# Side-chain replacements in a nanobody against a WYL domain-containing protein

The nanobody covered a largely helical surface of a WYL domain-containing protein from Chromatiaceae, where acidic side chains lay among leucines, a tyrosine and small polar residues. All structures and binding outcomes described here came from computational prediction, not from measurement.

Target sequence: MQKYRWEKMKKLQKRICSIPYYRREQYDLLREASIDKETFSISYEEMMAITESTHRDMESKGFHVVRVYVDIYELLEWATSLSISLNPESRTKFAMEKLKELIFSKSVTVCN

Starting nanobody: EVQLVESGGGLVQAGGSLRLSCVASGITSGLKMMAWYRQPPGNERDWVATITRRNTAYADSVKGRFTVSRDNAKNTLYLQMNSLEPEDTATYYCWDIFRRIWGQGTLVTVSS

A model of the two together, with the target as the first chain:
Amino acid sequence: MQKYRWEKMKKLQKRICSIPYYRREQYDLLREASIDKETFSISYEEMMAITESTHRDMESKGFHVVRVYVDIYELLEWATSLSISLNPESRTKFAMEKLKELIFSKSVTVCN
Amino acid sequence: EVQLVESGGGLVQAGGSLRLSCVASGITSGLKMMAWYRQPPGNERDWVATITRRNTAYADSVKGRFTVSRDNAKNTLYLQMNSLEPEDTATYYCWDIFRRIWGQGTLVTVSS
Repeated sequence: MQKYRWEKMKKLQKRICSIPYYRREQYDLLREASIDKETFSISYEEMMAITESTHRDMESKGFHVVRVYVDIYELLEWATSLSISLNPESRTKFAMEKLKELIFSKSVTVCN
Repeated sequence: EVQLVESGGGLVQAGGSLRLSCVASGITSGLKMMAWYRQPPGNERDWVATITRRNTAYADSVKGRFTVSRDNAKNTLYLQMNSLEPEDTATYYCWDIFRRIWGQGTLVTVSS
């Protein structure tokens, strides 16, 4: 009984991941504030299409995907408080921290 | 109408110092989330420093040499630039992130 529940919980924990969803009205701010401007050289519509494709991809691999909607002002305040720039690593770390707040899980990953 | 005007740029020799100012006009609630960016000749605009109500962050290339500060009584953002290098040659811009307003820029030229 306890071994079965433990194995089930481990599988569930390993299969939860987050994907950051950006807001249309903040996309220009996100591009300007991020040091990796090439990531945001595409249109918002193209970015969202890639994000939705990634979402479906991770679901097909057995992940439960959690959408983390990113507020750029919260992201900037968080990054500034840590004295770090906005780059792929810091955006990923932010999405992971937000996911932990949402689902109270210690074993989480970011879809990507 | 809110406007940002940078000043204090000019020609300086390597190892020298400059202080840039960014004066905001037409505001009533002070400067809350601001940044300095720079655009080297023929290059894209690069992040330099961010200041929020409580925190500051700097690009690695300027840490220890540049200091961002704010005087809300004068609605003015400052960038103190010390130990200037030829690679610091750029047009410097201030950005009011919340208001989504850029200044027109001030040119800094560092000669060897």

Residues are numbered sequentially along each chain, not by an antibody scheme. The binder's CDR3 faced target E25 to A33 and Y73, its CDR1 touched target L76, and its CDR2 lay along target E77 to S83. Each mutant was built on, and compared with, the best design so far, termed the incumbent.

## T50A

With T50A in CDR2, the binder was predicted to bind far worse, and the starting design stayed. Threonine had only grazed target T80, and the mutant could not be placed reliably on the target. So faint a contact hardly explained the loss; threonine may instead have supported the shape of CDR2.

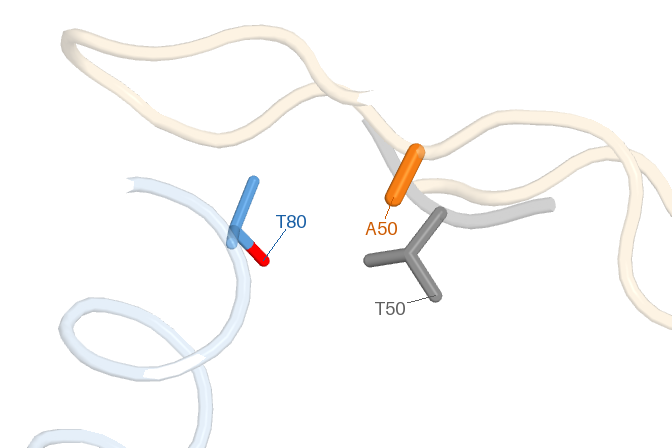
T50A near target T80, with the old side chain gray, the new one orange and target residues blue. Here and below, any dashes link polar atoms that lie close in one sampled model; the text counts only contacts that most of the models share.

## N55V

The predicted consequence of N55V for complex formation was a large loss, and it was discarded. The CDR2 asparagine had rested against target T80 and S81, whereas valine yielded no trustworthy bound structure. Valine branches close to the backbone and may have suited the loop's turn poorly.

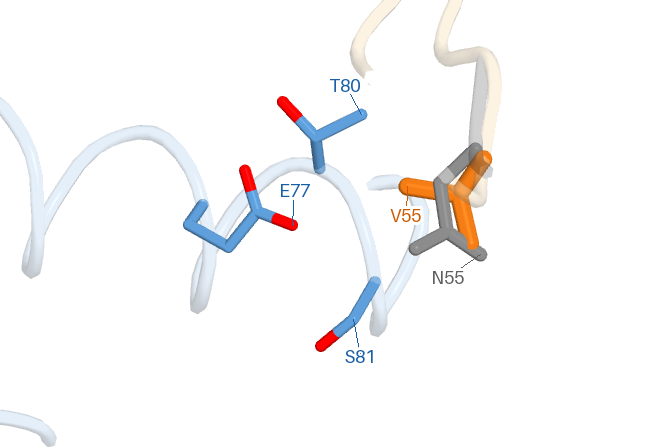
N55V with target E77, T80 and S81.

## T56L

If T56L were made, modelled binding would be severely compromised, so the incumbent stood. Both side chains at this CDR2 position merely brushed target T80 and S83. Elsewhere, binder W47 left target S85 and binder I97 moved from target L76 to L29, suggesting that the larger residue shifted the whole binder.

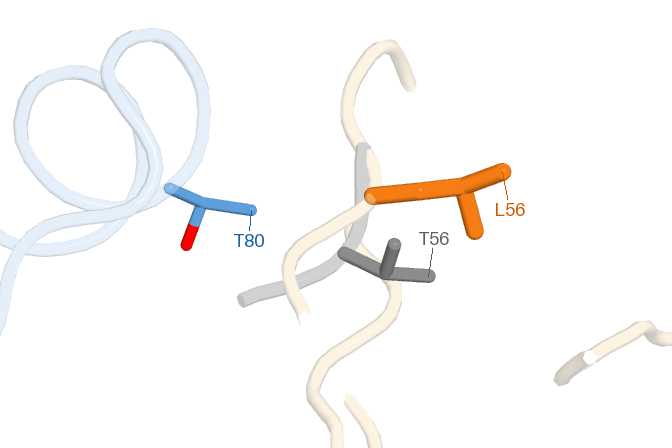
T56L beside target T80.

## R54K and F98R

With R54K and F98R in place, the binder was expected to bind better, and this mutant became the incumbent. Neither arginine nor lysine at CDR2 position 54 held a steady contact. In CDR3, R98 lay against target Y73 as phenylalanine had, and binder M33 now reached that ring too. Arginine can stack on aromatic rings and might have suited the acidic surroundings, but neither replacement was tested alone.

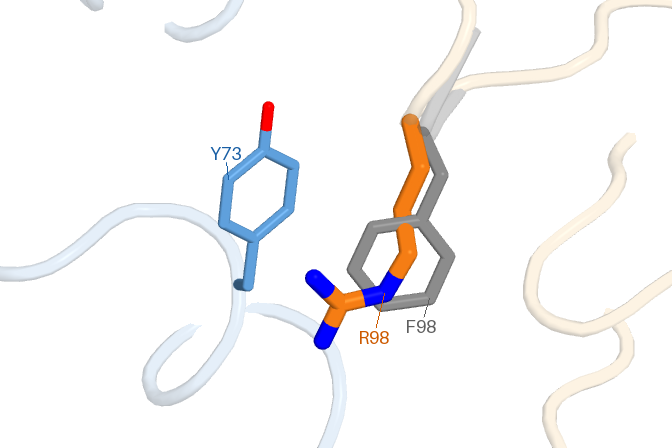
F98R beside target Y73.

## W95V and I97F

The computed effect of W95V with I97F, both in CDR3, was a loss, and neither was kept. Tryptophan had covered target L29, E32 and A33, while valine made no lasting contact. F97 extended from target L76 to L29 and A33, apparently entering the vacated space, but binder R100 lost its salt bridge to target D28. The two effects could not be separated.

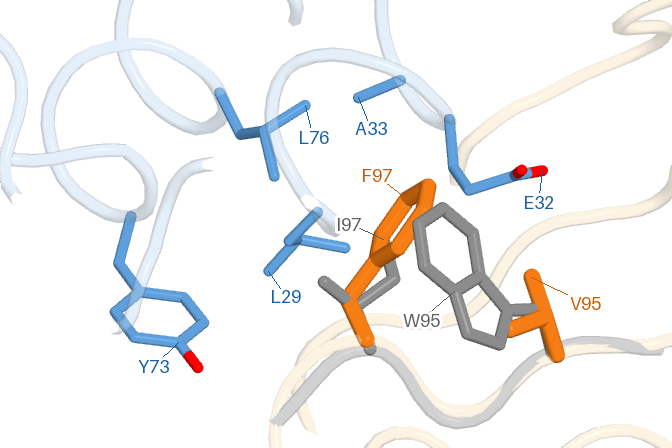
W95V and I97F with target L29, E32, A33, Y73 and L76.

## R100L

Were R100L introduced in CDR3, predicted binding would suffer greatly, and arginine was retained. It had hydrogen-bonded to the backbone of target E25, formed a salt bridge with D28 and lain against L29. Leucine preserved only the L29 contact, which implied that the charged, hydrogen-bonding tip mattered beyond simple packing.

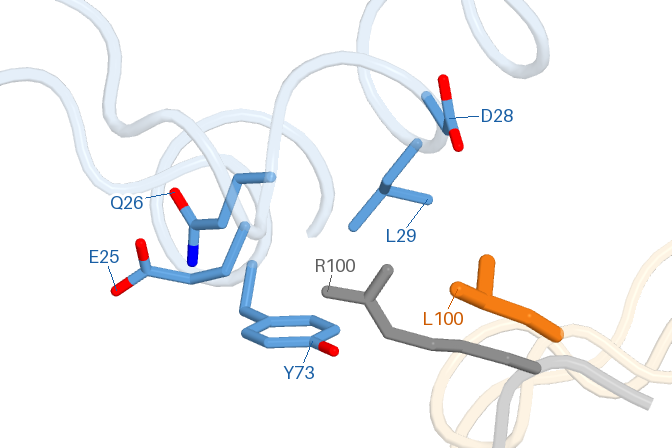
R100L with target E25, Q26, D28, L29 and Y73.

## N55Q and R100K

Carrying N55Q and R100K, the binder was predicted to bind far worse and was set aside. Glutamine still met target T80 and S81 but lacked the hydrogen bond to E77 that N55 made in the incumbent. Lysine only skimmed target E25 and Y73, reproducing none of arginine's polar bonds. Positive charge alone seemed insufficient at 100, although N55Q may have shared the blame.

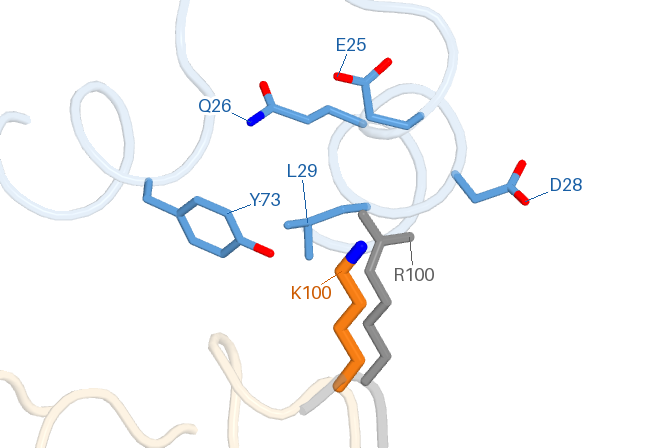
R100K with target E25, Q26, D28, L29 and Y73.

## T52D

For T52D in CDR2, the modelled consequence was a large loss, leaving the incumbent unchanged. Threonine had hydrogen-bonded to target E77 and nestled against both it and T80; aspartate kept only T80. A carboxylate in place of a hydrogen-bond donor probably repelled the glutamate.

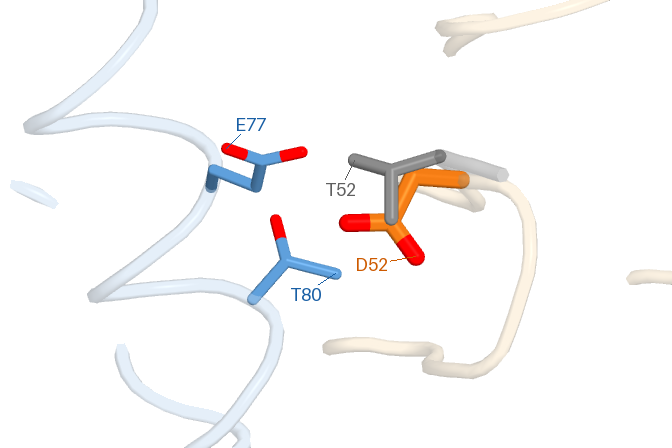
T52D with target E77 and T80.

## T56W and W95L

If T56W and W95L were combined, binding would be expected to weaken sharply, and the pair was dropped. W56 hydrogen-bonded to target S83 through backbone atoms, which required no tryptophan. L95 lost hold of target L29, E32 and A33, and the salt bridge from binder R100 to target D28 disappeared. A new bridge from binder R45 to target E32 evidently did not compensate, and either replacement could have been costly.

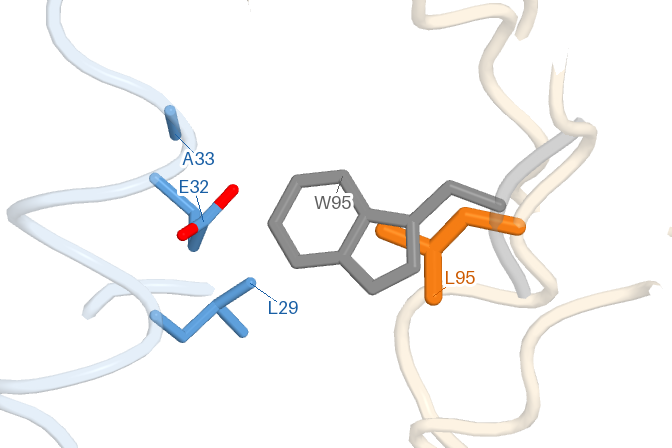
W95L with target L29, E32 and A33.

## I97V

With I97V in place, the binder was predicted to bind about as well, and isoleucine stayed. Valine maintained the contact with target L76 and also touched Y73, so a slightly smaller branched side chain appeared adequate here.

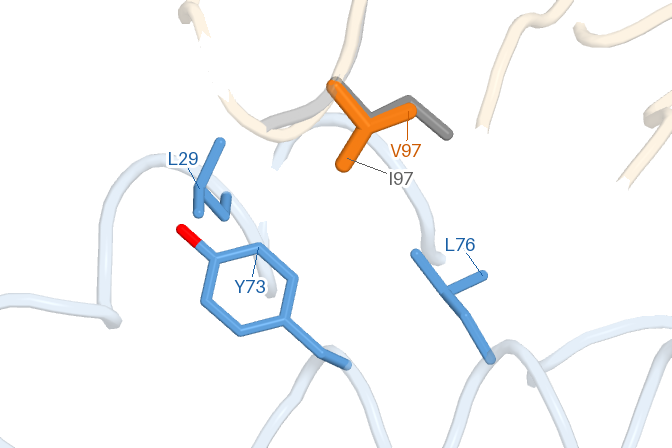
I97V with target L29, Y73 and L76.

## T52L

The expected result of T52L was a loss in binding, and it was not adopted. Leucine touched target E77 but could not hydrogen-bond to it, and threonine's contact with T80 vanished. Binder A57 also left target T80, suggesting that the extra bulk disturbed the seating of CDR2.

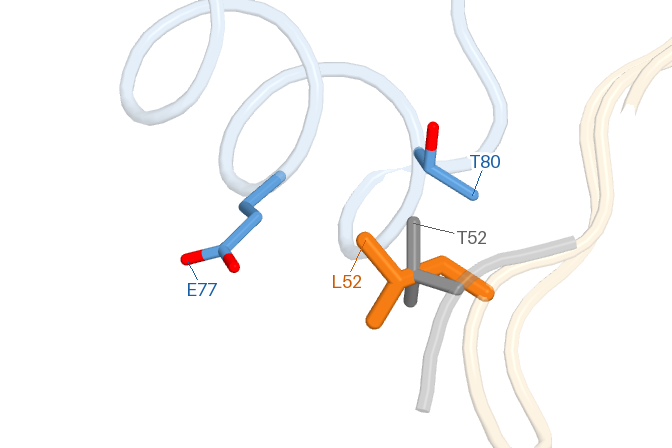
T52L with target E77 and T80.

## N55H

If N55H were made, predicted binding would be essentially untouched, so the incumbent remained. Histidine lay against target T80 and S81 as asparagine had, without the hydrogen bond to E77. That bond therefore seemed dispensable.

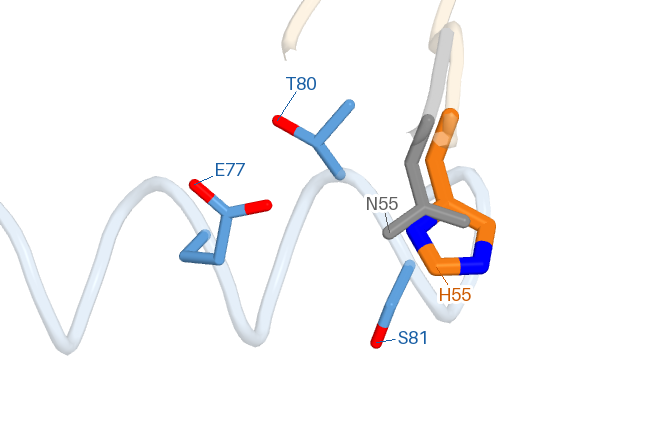
N55H with target E77, T80 and S81.

## W95Y

With W95Y, the binder was computed to bind worse, and tryptophan was kept. Tyrosine reached target L29 but not E32 or A33, and binder R100 again lost its bridge to target D28. As that bridge had also broken in the valine and leucine mutants, the broad indole plausibly both filled this patch and braced the arginine.

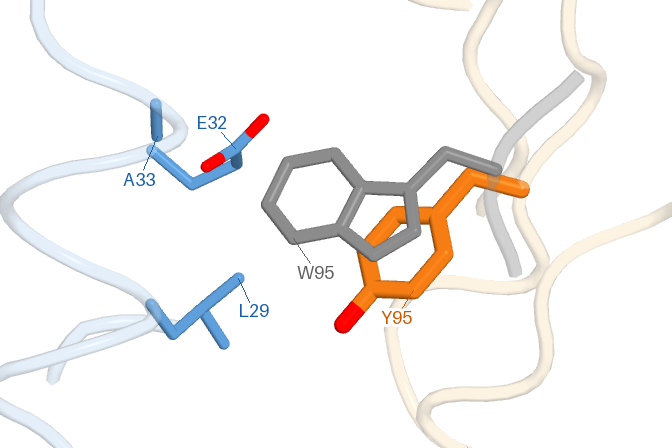
W95Y with target L29, E32 and A33.

## T52N

The predicted consequence of T52N was a loss, and threonine stayed. Asparagine preserved the hydrogen bond to target E77 and the contact with T80, yet no longer packed against E77. Binder A57 and W95 slipped from target T80 and A33, respectively. Hydrogen bonding alone was apparently not enough; threonine's compact shape probably counted too.

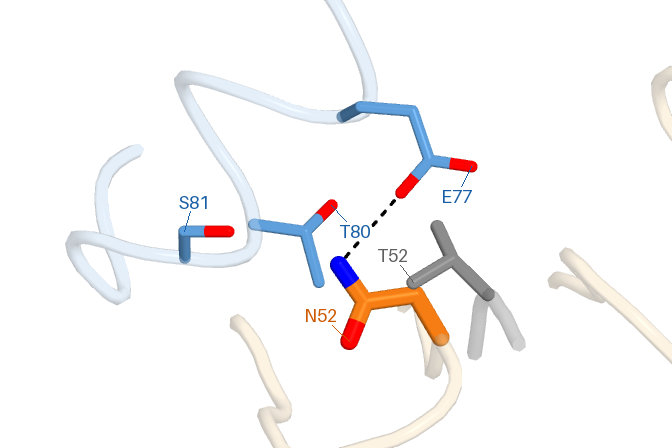
T52N with target E77, T80 and S81.

## N55G

Were N55G made, modelled binding would improve, and this mutant became the incumbent. Glycine gave up asparagine's hydrogen bond to target E77 and its packing on S81, and scarcely reached T80. Binder T52 also lost its bond to target E77, but binder T50, M33 and W47 gained contacts with target T80, E77 and I35, respectively. Glycine may have eased a turn that asparagine and histidine tolerated and valine resisted, letting its neighbours settle.

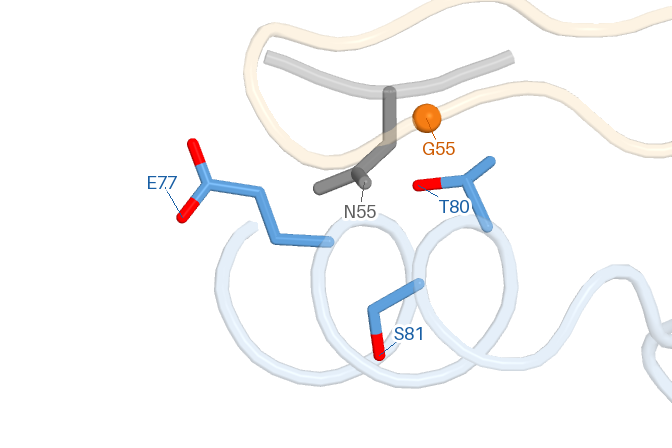
N55G with target E77, T80 and S81.

## R53K and I97T

With R53K and I97T together, the binder was expected to bind about the same, and neither was carried forward. In CDR2, lysine preserved arginine's packing and salt bridge with target E77. T97 touched target Y73 instead of L76, and binder W95 lost target E32 and A33. The contacts did not explain why these losses cost so little.

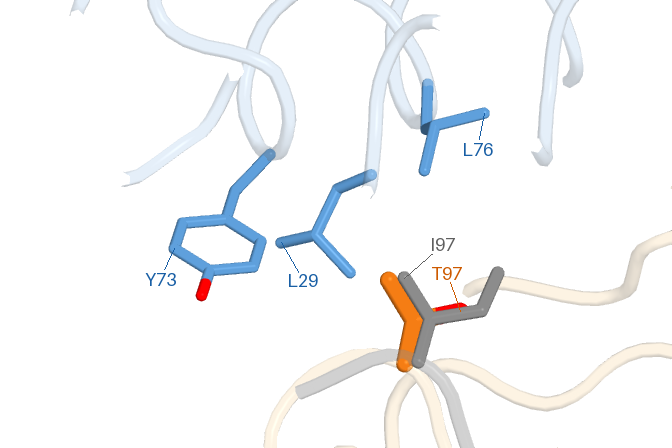
I97T with target L29, Y73 and L76.

## G55S and R98N

For G55S with R98N, the computed outcome was a loss, and the incumbent held. Serine restored packing on target T80 and S81, but binder T52 traded its hydrogen bond to target T80 for one to E77. The shorter N98 only grazed target Y73, against which arginine had rested. A stiffer turn, poorer cover of the ring, or both might have been responsible.

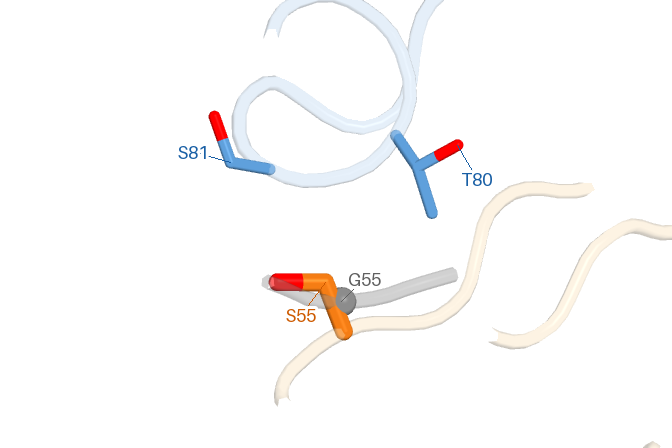
G55S with target T80 and S81.

## M33Y

If M33Y were made in CDR1, predicted binding would change little, so methionine remained. It had spanned target Y73, L76 and E77. Tyrosine gave up L76 but added a hydrogen bond to E77, perhaps an even exchange.

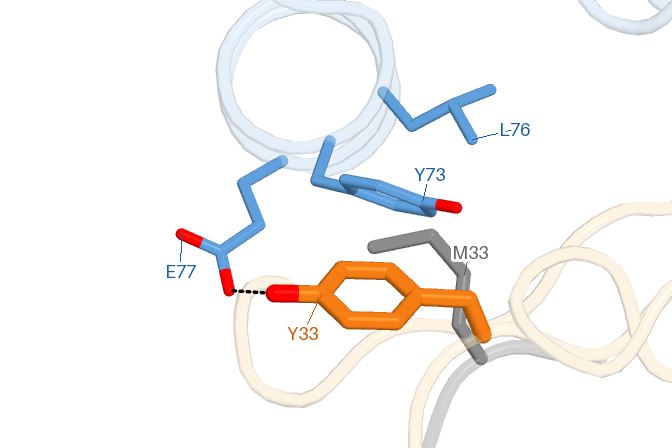
M33Y with target Y73, L76 and E77.

## The final design and what the target favored

The best design carried R54K, N55G and F98R. It was predicted to bind far better than the starting nanobody, with a confidently modelled interface.

Final nanobody: EVQLVESGGGLVQAGGSLRLSCVASGITSGLKMMAWYRQPPGNERDWVATITRKGTAYADSVKGRFTVSRDNAKNTLYLQMNSLEPEDTATYYCWDIRRRIWGQGTLVTVSS

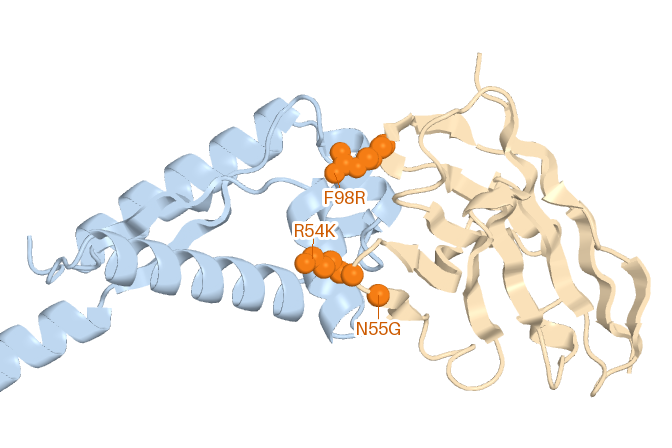
The whole final complex, with the target pale blue, the binder pale orange and side chains that differ from the start as orange spheres.

In CDR3, the predictions favored tryptophan at 95 over target L29, E32 and A33, and arginine at 100 against target D28 and the E25 backbone. Every mutant with a smaller residue at 95, or with leucine or lysine at 100, fared worse. Binder positions 33 and 97, near target Y73 and L76, were more permissive, accepting tyrosine and valine, respectively. Arginine at 98 lay against target Y73, though its benefit was seen only together with K54.

Along target E77 to S83, the predictions favored a compact CDR2, with threonine at 50, 52 and 56 and glycine at 55. Either basic residue at 53 paired with target E77. Binder framework residues Y37 and W102 met target E32, and W47 met target I35 and S85, but these were never varied. The models argued against acidic or larger residues at 52, valine at 55, bulk at 56 and alanine at 50, even where the original side chain had hardly reached the target.